Q: How can a small protein hold a surface that is greasy in some places and positively charged in others? The target is phospholipid N-methyltransferase from Chloracidobacterium, and the starting binder is a 65-residue helical minibinder.
Target: MKSTTAIFWKSFVKHPRYTGALAPSSEKLAQGMLSKTDLRTARFVVELGPGTGAFTASILAALPPGAELLAIERNPELASFLRCRLPRARVVCDDAANLGRYLANRPHPPAAIFCGLPLSWLPARERTRILDVVADALPPGSTFTLFQYVHAAPTPPGQQVHRALRARFQHIERFPVWWNLPPAYVVHCVK
Starting binder: MKKYYKRLAKSMNKEERKVFIEQFKILRESIKEVFEDGDIDEEERKMLLKIYKYYKGVVKEILKL

Structure prediction before any mutation:
Amino acid sequence: MKSTTAIFWKSFVKHPRYTGALAPSSEKLAQGMLSKTDLRTARFVVELGPGTGAFTASILAALPPGAELLAIERNPELASFLRCRLPRARVVCDDAANLGRYLANRPHPPAAIFCGLPLSWLPARERTRILDVVADALPPGSTFTLFQYVHAAPTPPGQQVHRALRARFQHIERFPVWWNLPPAYVVHCVK
Amino acid sequence: MKKYYKRLAKSMNKEERKVFIEQFKILRESIKEVFEDGDIDEEERKMLLKIYKYYKGVVKEILKL
């Protein structure tokens, strides 16, 4: 198997819980993911499920010097890869639902949380735990940004994600990124 | 689903529709490559076919416009 796109689709169906934004055209999705969040004065940002770092590099580039990016990656091989490739990020190998472990005794709550996990593919209990910990971590006015594949949006799990977001966030904006394979919505939530 | 596909197709401008069609062609060839590789089980194959059929359905609605 030689095409990047075929490798993505094989990985996607075999390991949907661990397949972050690995799409061949992820640059456009990364631009969309960051487009609604001003990181120029952020001191602390979280990324859940960075995968191979498709969004991670863009987040780091947008952060001021000295700002911290905490990246939580469940797959130990991907966590190791990210530590080597993007040493400025603080990468921890853990479940995204355990975010609270890493927030204690910090001087600042996260200004933003970005999620590279396709939440509609997760079991409902795991999805709920992640969304609860995200909502608890974000002060009013701070943001949670995720993506949802266009083909997943109309499915019952996709609709469940939408309802779960509406239950936890004051404002939700969704817009498509057609220049991504697969095409995805960016979902931008404000606490 | 046909009603949702139609709505989605209409929400795209002309350039976005072209991109969508090109990406569908890539998906189609990628699925052939994954099947030739043979390293997926029956449930994984069915999931990939469902995703393929979704995007094929949207393309069919785009081509009517």
């Amino acid at each position: 198997m030689k095409s990047t796109t075929a490798i993505f689709w094989k990985s996607f169906v075999k390991h949907p819980r661990y397949t972050g934004a690995l799409a061949p055209s992820s640059e456009k999705l990364a631009q969309g993911m960051l487009s609604k969040t001003d990181l120029r004065t952020a001191r602390f940002v979280v990324e859940l499920g960075p995968g191979t770092g498709a969004f991670t590099a863009s987040i780091l580039a947008a952060l001021p010097p000295g700002a911290e990016l905490l990246a939580i990656e469940r797959n130990p091989e991907l966590a190791s890869f990210l530590r080597c490739r993007l040493p400025r990020a603080r990468v921890v190998c853990d479940d995204a639902a355990n975010l609270g472990r890493y927030l204690a005794n910090r001087p600042h709550p996260p200004a933003a949380i970005f999620c590279g996990l396709p939440l509609s593919w997760l079991p409902a209990r795991e999805r709920t735990r992640i969304l609860d910990v995200v909502a608890d971590a974000l002060p009013p006015g701070s943001t949670f940004t995720l993506f949802q594949y266009v083909h997943a949006a109309p499915t019952p799990p996709g609709q469940q994600v939408h309802r779960a977001l509406r239950a936890r966030f004051q404002h939700i904006e969704r817009f498509p990124v057609w220049w991504n394979l697969p095409p995805a919505y960016v979902v931008h939530c404000v606490k | 689903m046909k009603k949702y596909y139609k709505r989605l197709a209409k929400s795209m401008n002309k350039e976005e529709r072209k991109v969508f069609i090109e990406q569908f062609k890539i998906l189609r060839e990628s699925i052939k490559e994954v099947f030739e590789d043979g390293d997926i089980d029956e449930e994984e194959r069915k999931m990939l076919l469902k995703i393929y059929k979704y995007y094929k359905g949207v393309v069919k609605e785009i081509l009517k416009l």

A: The target's site combines bulky W9, W178 and W179 and several prolines with the basic side chains of K10 and K14. A binder has to cover the first group with nonpolar or aromatic surface and answer the second with acids. The starting design, the first reference, places helices 2 and 3 over much of this site. Structures and outcomes here are all computed predictions, with no experiment behind them.

Q: D39 lies in the loop after helix 2. What does D39L do?

A: The mutant is less likely to bind, by the model. In the reference, D39 forms a salt bridge with the target's K10, and its backbone hydrogen-bonds to K14. Leucine has no charge to offer K10, which probably explains the drop. The mutant's own placement is too uncertain to read new contacts from. The reference stays.

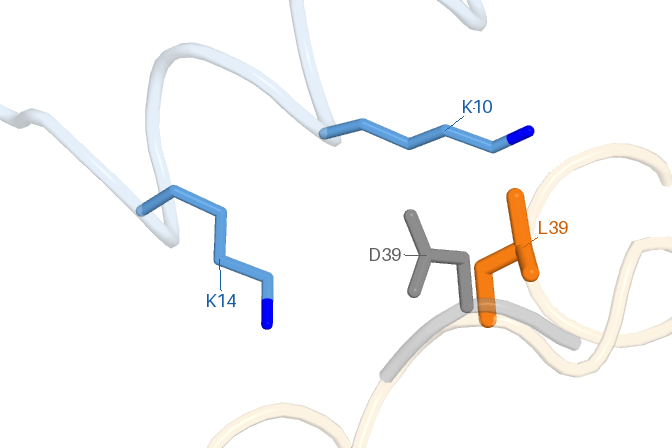
Close-up of D39L near target residues K10 and K14, with the old side chain gray, the new one orange and the target's residues blue. Dashes in these pictures mark polar contacts in a single prediction; the text follows the consensus of the predictions, so the two can differ.

Q: What about Y52F, in helix 3?

A: It comes out level with the reference. Neither Y52 nor F52 has a steady contact with the target, so losing the hydroxyl plausibly costs nothing at the interface. The replacement isn't carried forward.

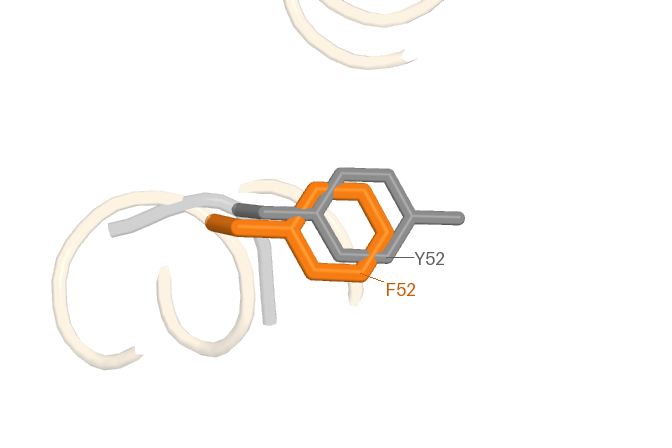
Close-up of Y52F, with no target residue close enough to be drawn.

Q: S30 is in helix 2. How does S30T fare?

A: It is predicted to weaken binding. S30 sits against the target's T5 and A6, a spot lined by small side chains. Threonine's extra methyl group may be too much bulk here, though the model gives no reliable pose that would show a clash. The reference is unchanged.

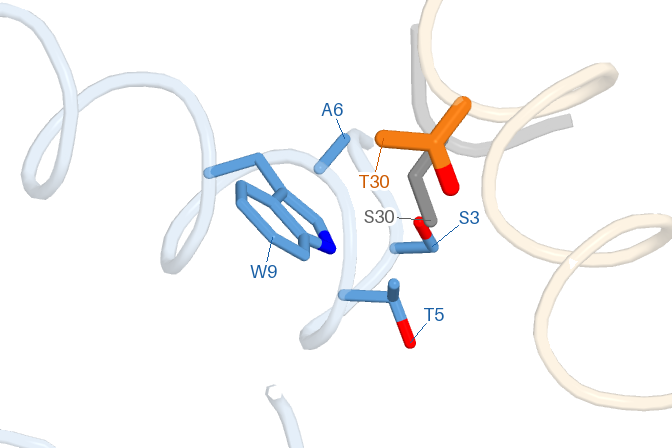
Close-up of S30T beside target residues S3, T5, A6 and W9.

Q: D37E, also in helix 2, keeps the negative charge. Does the mutant keep pace?

A: No, it comes out behind in the prediction. D37 touches the target's M1 and forms a salt bridge with K10. Glutamate has the same charge on a longer side chain, so length may matter here as well as charge. With no dependable pose for E37, that remains an inference, and D37 stays.

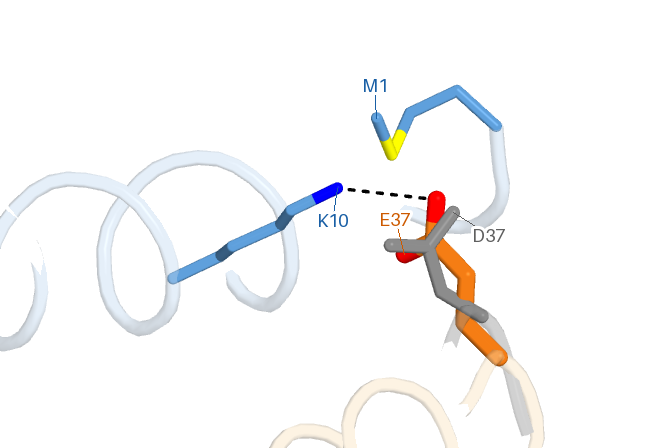
Close-up of D37E beside target residues M1 and K10.

Q: Y4 is in helix 1. What follows from Y4I?

A: The mutant is less likely to bind, by the model. Y4 rests on the target's P154. Isoleucine is still nonpolar enough for a proline, but it lacks tyrosine's polar hydroxyl, which is one possible reason for the loss. The single listed contact doesn't settle it, and the new side chain isn't placed with confidence. Y4 remains.

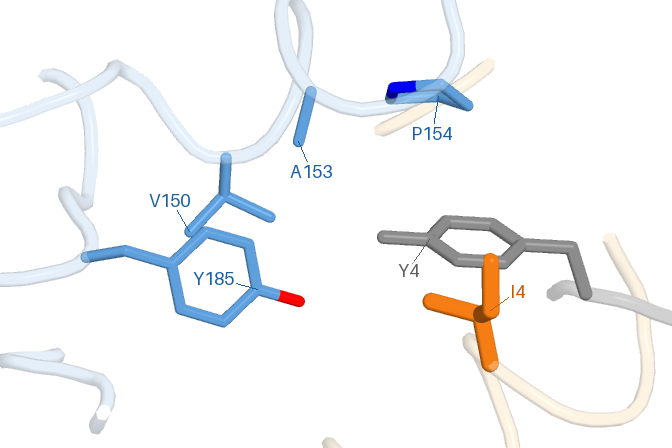
Close-up of Y4I near target residues V150, A153, P154 and Y185.

Q: And I51H, in the middle of helix 3?

A: This replacement is predicted to weaken binding. I51 nestles among the target's W9, F12 and H151. Histidine is more polar than isoleucine, and probably suits the greasy company of W9 and F12 less well. No trustworthy pose emerges for the mutant, and the reference keeps I51.

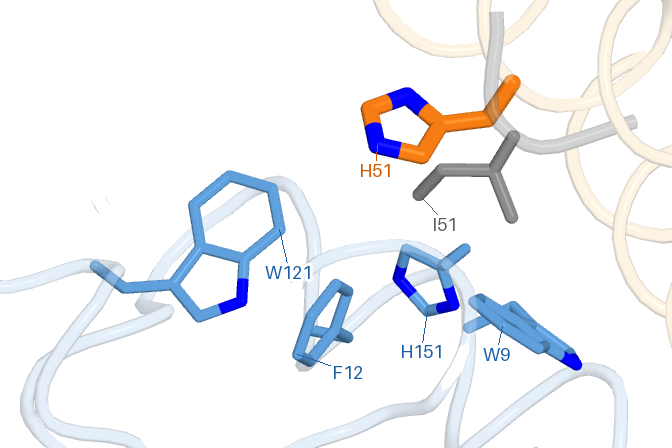
Close-up of I51H, laid onto the earlier design's pose, with target residues W9, F12, W121 and H151.

Q: E16K reverses a charge in helix 2. What is the result?

A: The mutant comes out behind. E16 lies against the target's W178, a contact that doesn't by itself demand an acid. But the site contains lysines and no acidic residues, so a positive charge on the binder may be unwelcome. The model leaves K16's position unclear, and E16 stays.

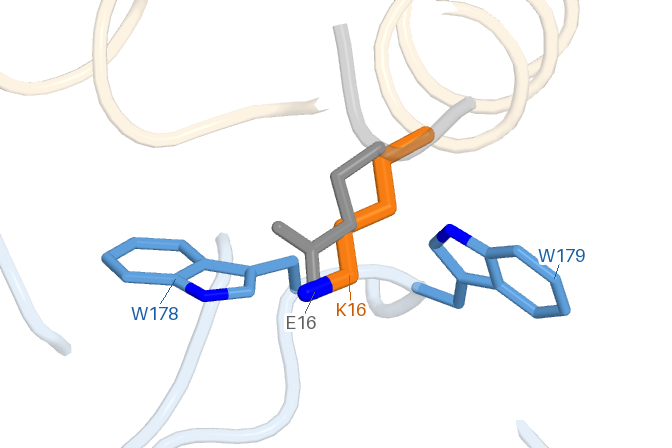
Close-up of E16K beside target residues W178 and W179.

Q: V19 is one helical turn further along. What does V19Y do?

A: It comes out ahead in the prediction and becomes the new reference. V19 already touches the target's W178 and W179, and Y19 touches the same pair. The larger aromatic side chain probably covers these tryptophans better. Nearby, E16 now reaches W179 too.

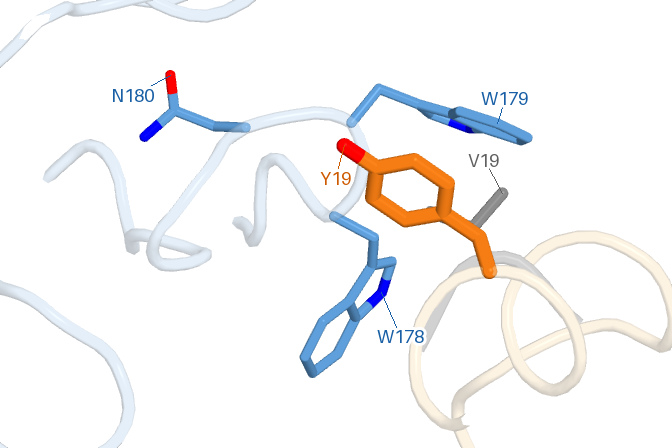
Close-up of V19Y beside target residues W178, W179 and N180.

Q: Two acids go at once in E33Q with E44A, one in helix 2 and one in helix 3. How does the double mutant do?

A: It is far less likely to bind, by the model. The side chain of E33 hydrogen-bonds to the backbone of the target's K2 and S3 and to S3's side chain, and it also touches A6. E44 forms a salt bridge with K14 and packs against K14 and V13. Removing two negative charges beside a basic surface is a plausible cause, but the pair can't be split into separate costs. The mutant has no confident pose, and both acids stay.

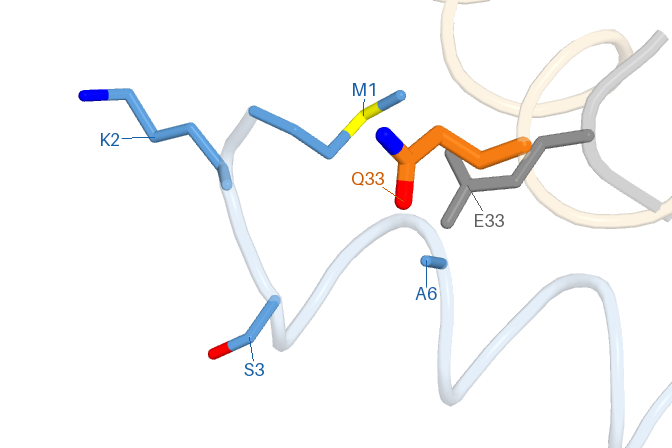
Close-up of E33Q beside target residues M1, K2, S3 and A6.

Q: Now three replacements together: Y4E in helix 1, with I26L and V34I in helix 2?

A: The triple mutant is predicted to strengthen binding, and all three replacements enter the reference. Y4 gives up its contact with P154, and E4 only grazes the target's Y185. L26 still rests on T5, as I26 did. I34 keeps A6 and K10 and adds M1 and W9, so its larger nonpolar side chain may help. Elsewhere, L8 now meets W178, and S30 hydrogen-bonds to the backbone of A6. Which replacement matters most is unresolved.

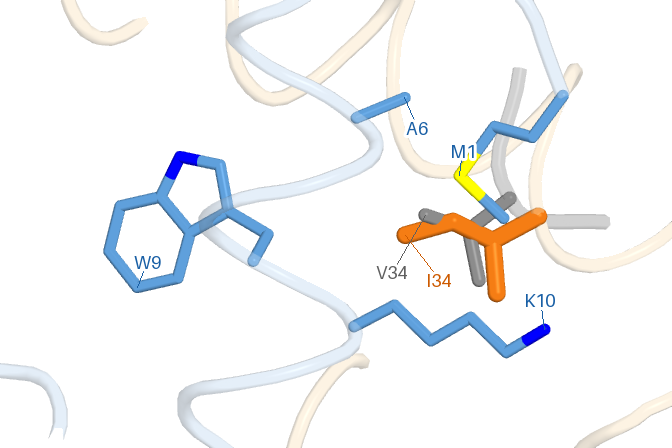
Close-up of V34I beside target residues M1, A6, W9 and K10.

Q: L8 has just come into contact with W178. What does L8N do?

A: It comes out far ahead and is the new reference. N8 keeps the contact with the target's W178 and adds a hydrogen bond to Y185. That polar partner, out of leucine's reach chemically, is the likeliest reason for the gain. E4 also hydrogen-bonds to Y185 now and Q23 packs against L181, while Y19 loses W178 but keeps W179.

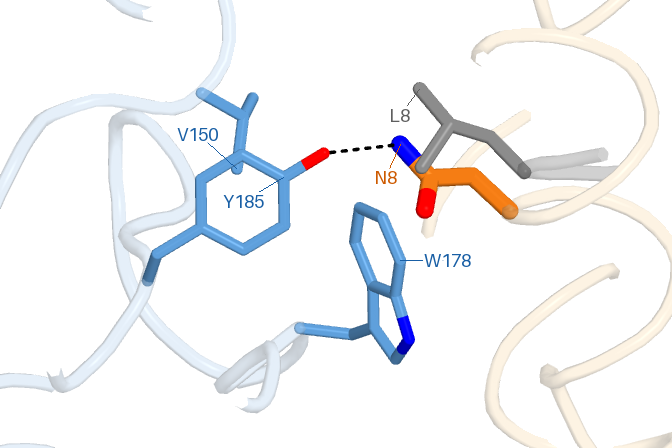
Close-up of L8N beside target residues V150, W178 and Y185.

Q: S11T is a small change in helix 1. Does it register?

A: Hardly: the mutant ranks about even with the reference. Both S11 and T11 make only slight contact with the target's P176 and W178. Both also carry a hydroxyl, so the added methyl seems to matter little. S11 stays.

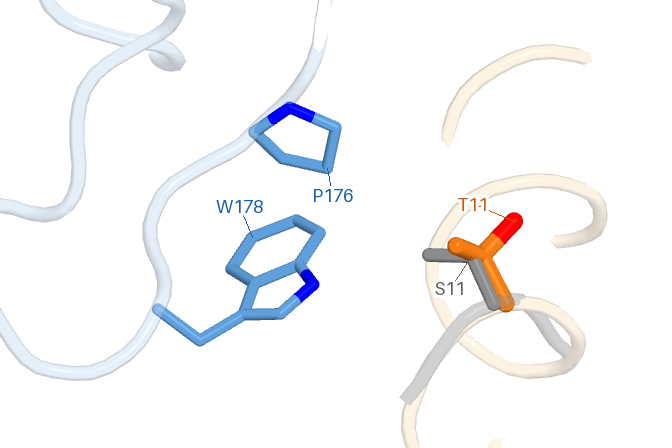
Close-up of S11T beside target residues P176 and W178.

Q: What happens with R7K, N8L and Y19V combined?

A: The triple mutant is predicted to weaken binding greatly. L8 still touches W178 but loses the hydrogen bond to Y185, and E4's bond to Y185 goes too. V19 keeps W179, while E16 loses it. R7 sits near the target's like-charged R174, and K7 has no steady contact. Q23 gains hydrogen bonds to the backbone of W178 and N180, evidently not enough to compensate. Losing N8's polar group fits the drop, since L8N alone was a large gain, but the three shares remain unseparated. None is kept.

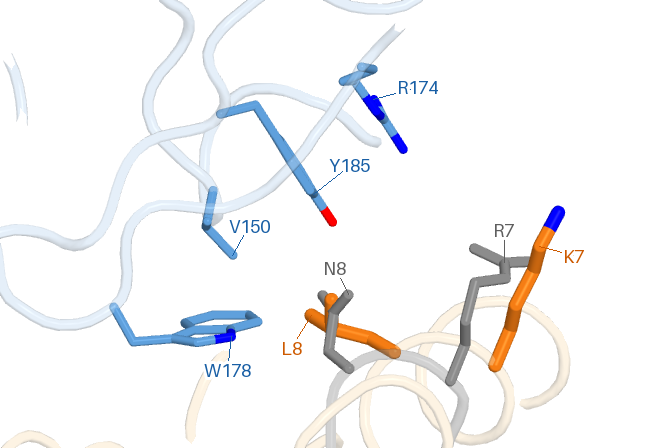
Close-up of N8L and R7K near target residues V150, R174, W178 and Y185.

Q: Y19F removes only a hydroxyl. Does that change the outcome?

A: No, the mutant is on a par with the reference. Y19 and F19 both pack against the target's W179. The aromatic ring therefore seems to matter more here than the hydroxyl. Y19 is retained.

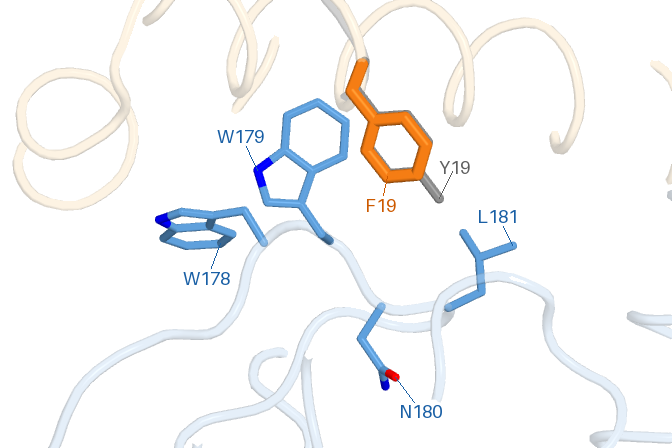
Close-up of Y19F beside target residues W178, W179, N180 and L181.

Q: What of M47E and Y54F together, both in helix 3?

A: The double mutant is more likely to bind, by the model, and becomes the reference. E47 keeps M47's contact with the target's V13. F54 stays on V150 and H151, trading P154 for P183, a nonpolar setting that plausibly tolerates a ring without a hydroxyl. S11 gains a hydrogen bond to W178, while E4 loses its bond to Y185. The contacts don't show which replacement drives the gain.

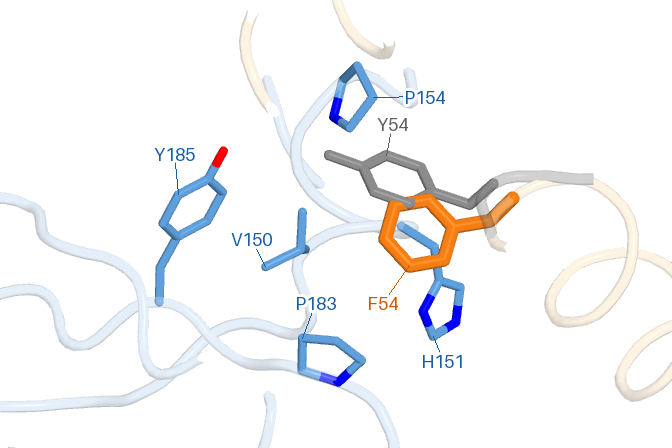
Close-up of Y54F beside target residues V150, H151, P154, P183 and Y185.

Q: Which design stands as the overall best?

A: The one just described, carrying Y4E, L8N, V19Y, I26L, V34I, M47E and Y54F. It is predicted to be far more likely to bind than the starting design.
Final binder: MKKEYKRNAKSMNKEERKYFIEQFKLLRESIKEIFEDGDIDEEERKELLKIYKFYKGVVKEILKL

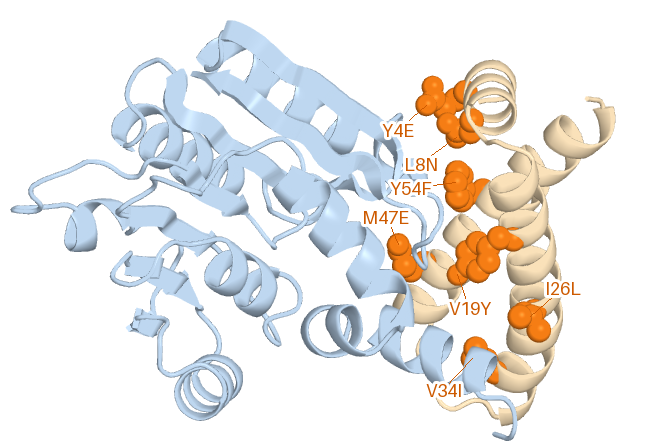
The whole final complex, with the target pale blue, the binder pale orange and the side chains that differ from the start shown as orange spheres.

Q: What, then, does this target want from a binder?

A: The predictions favor acids facing the lysines. D37 and D39 both pair with K10, and neither D37E nor D39L keeps pace. E33 and E44 hold the target's first residues and K14; losing both is costly, though their shares are unknown. Avoid a positive charge at position 16.

Against the tryptophans, position 19 favors an aromatic ring, with tyrosine and phenylalanine about equal. Position 51 favors a nonpolar side chain between W9 and F12, and position 30 a small one, serine over threonine. L27 and L48 also cover W9, but no replacement tests them.

Position 8 offers the clearest single gain: a polar asparagine that touches W178 and also bonds to Y185. Isoleucine at position 4 is best avoided. E4, L26 and I34 are favored only as a group, as are E47 and F54, so their individual merits remain open.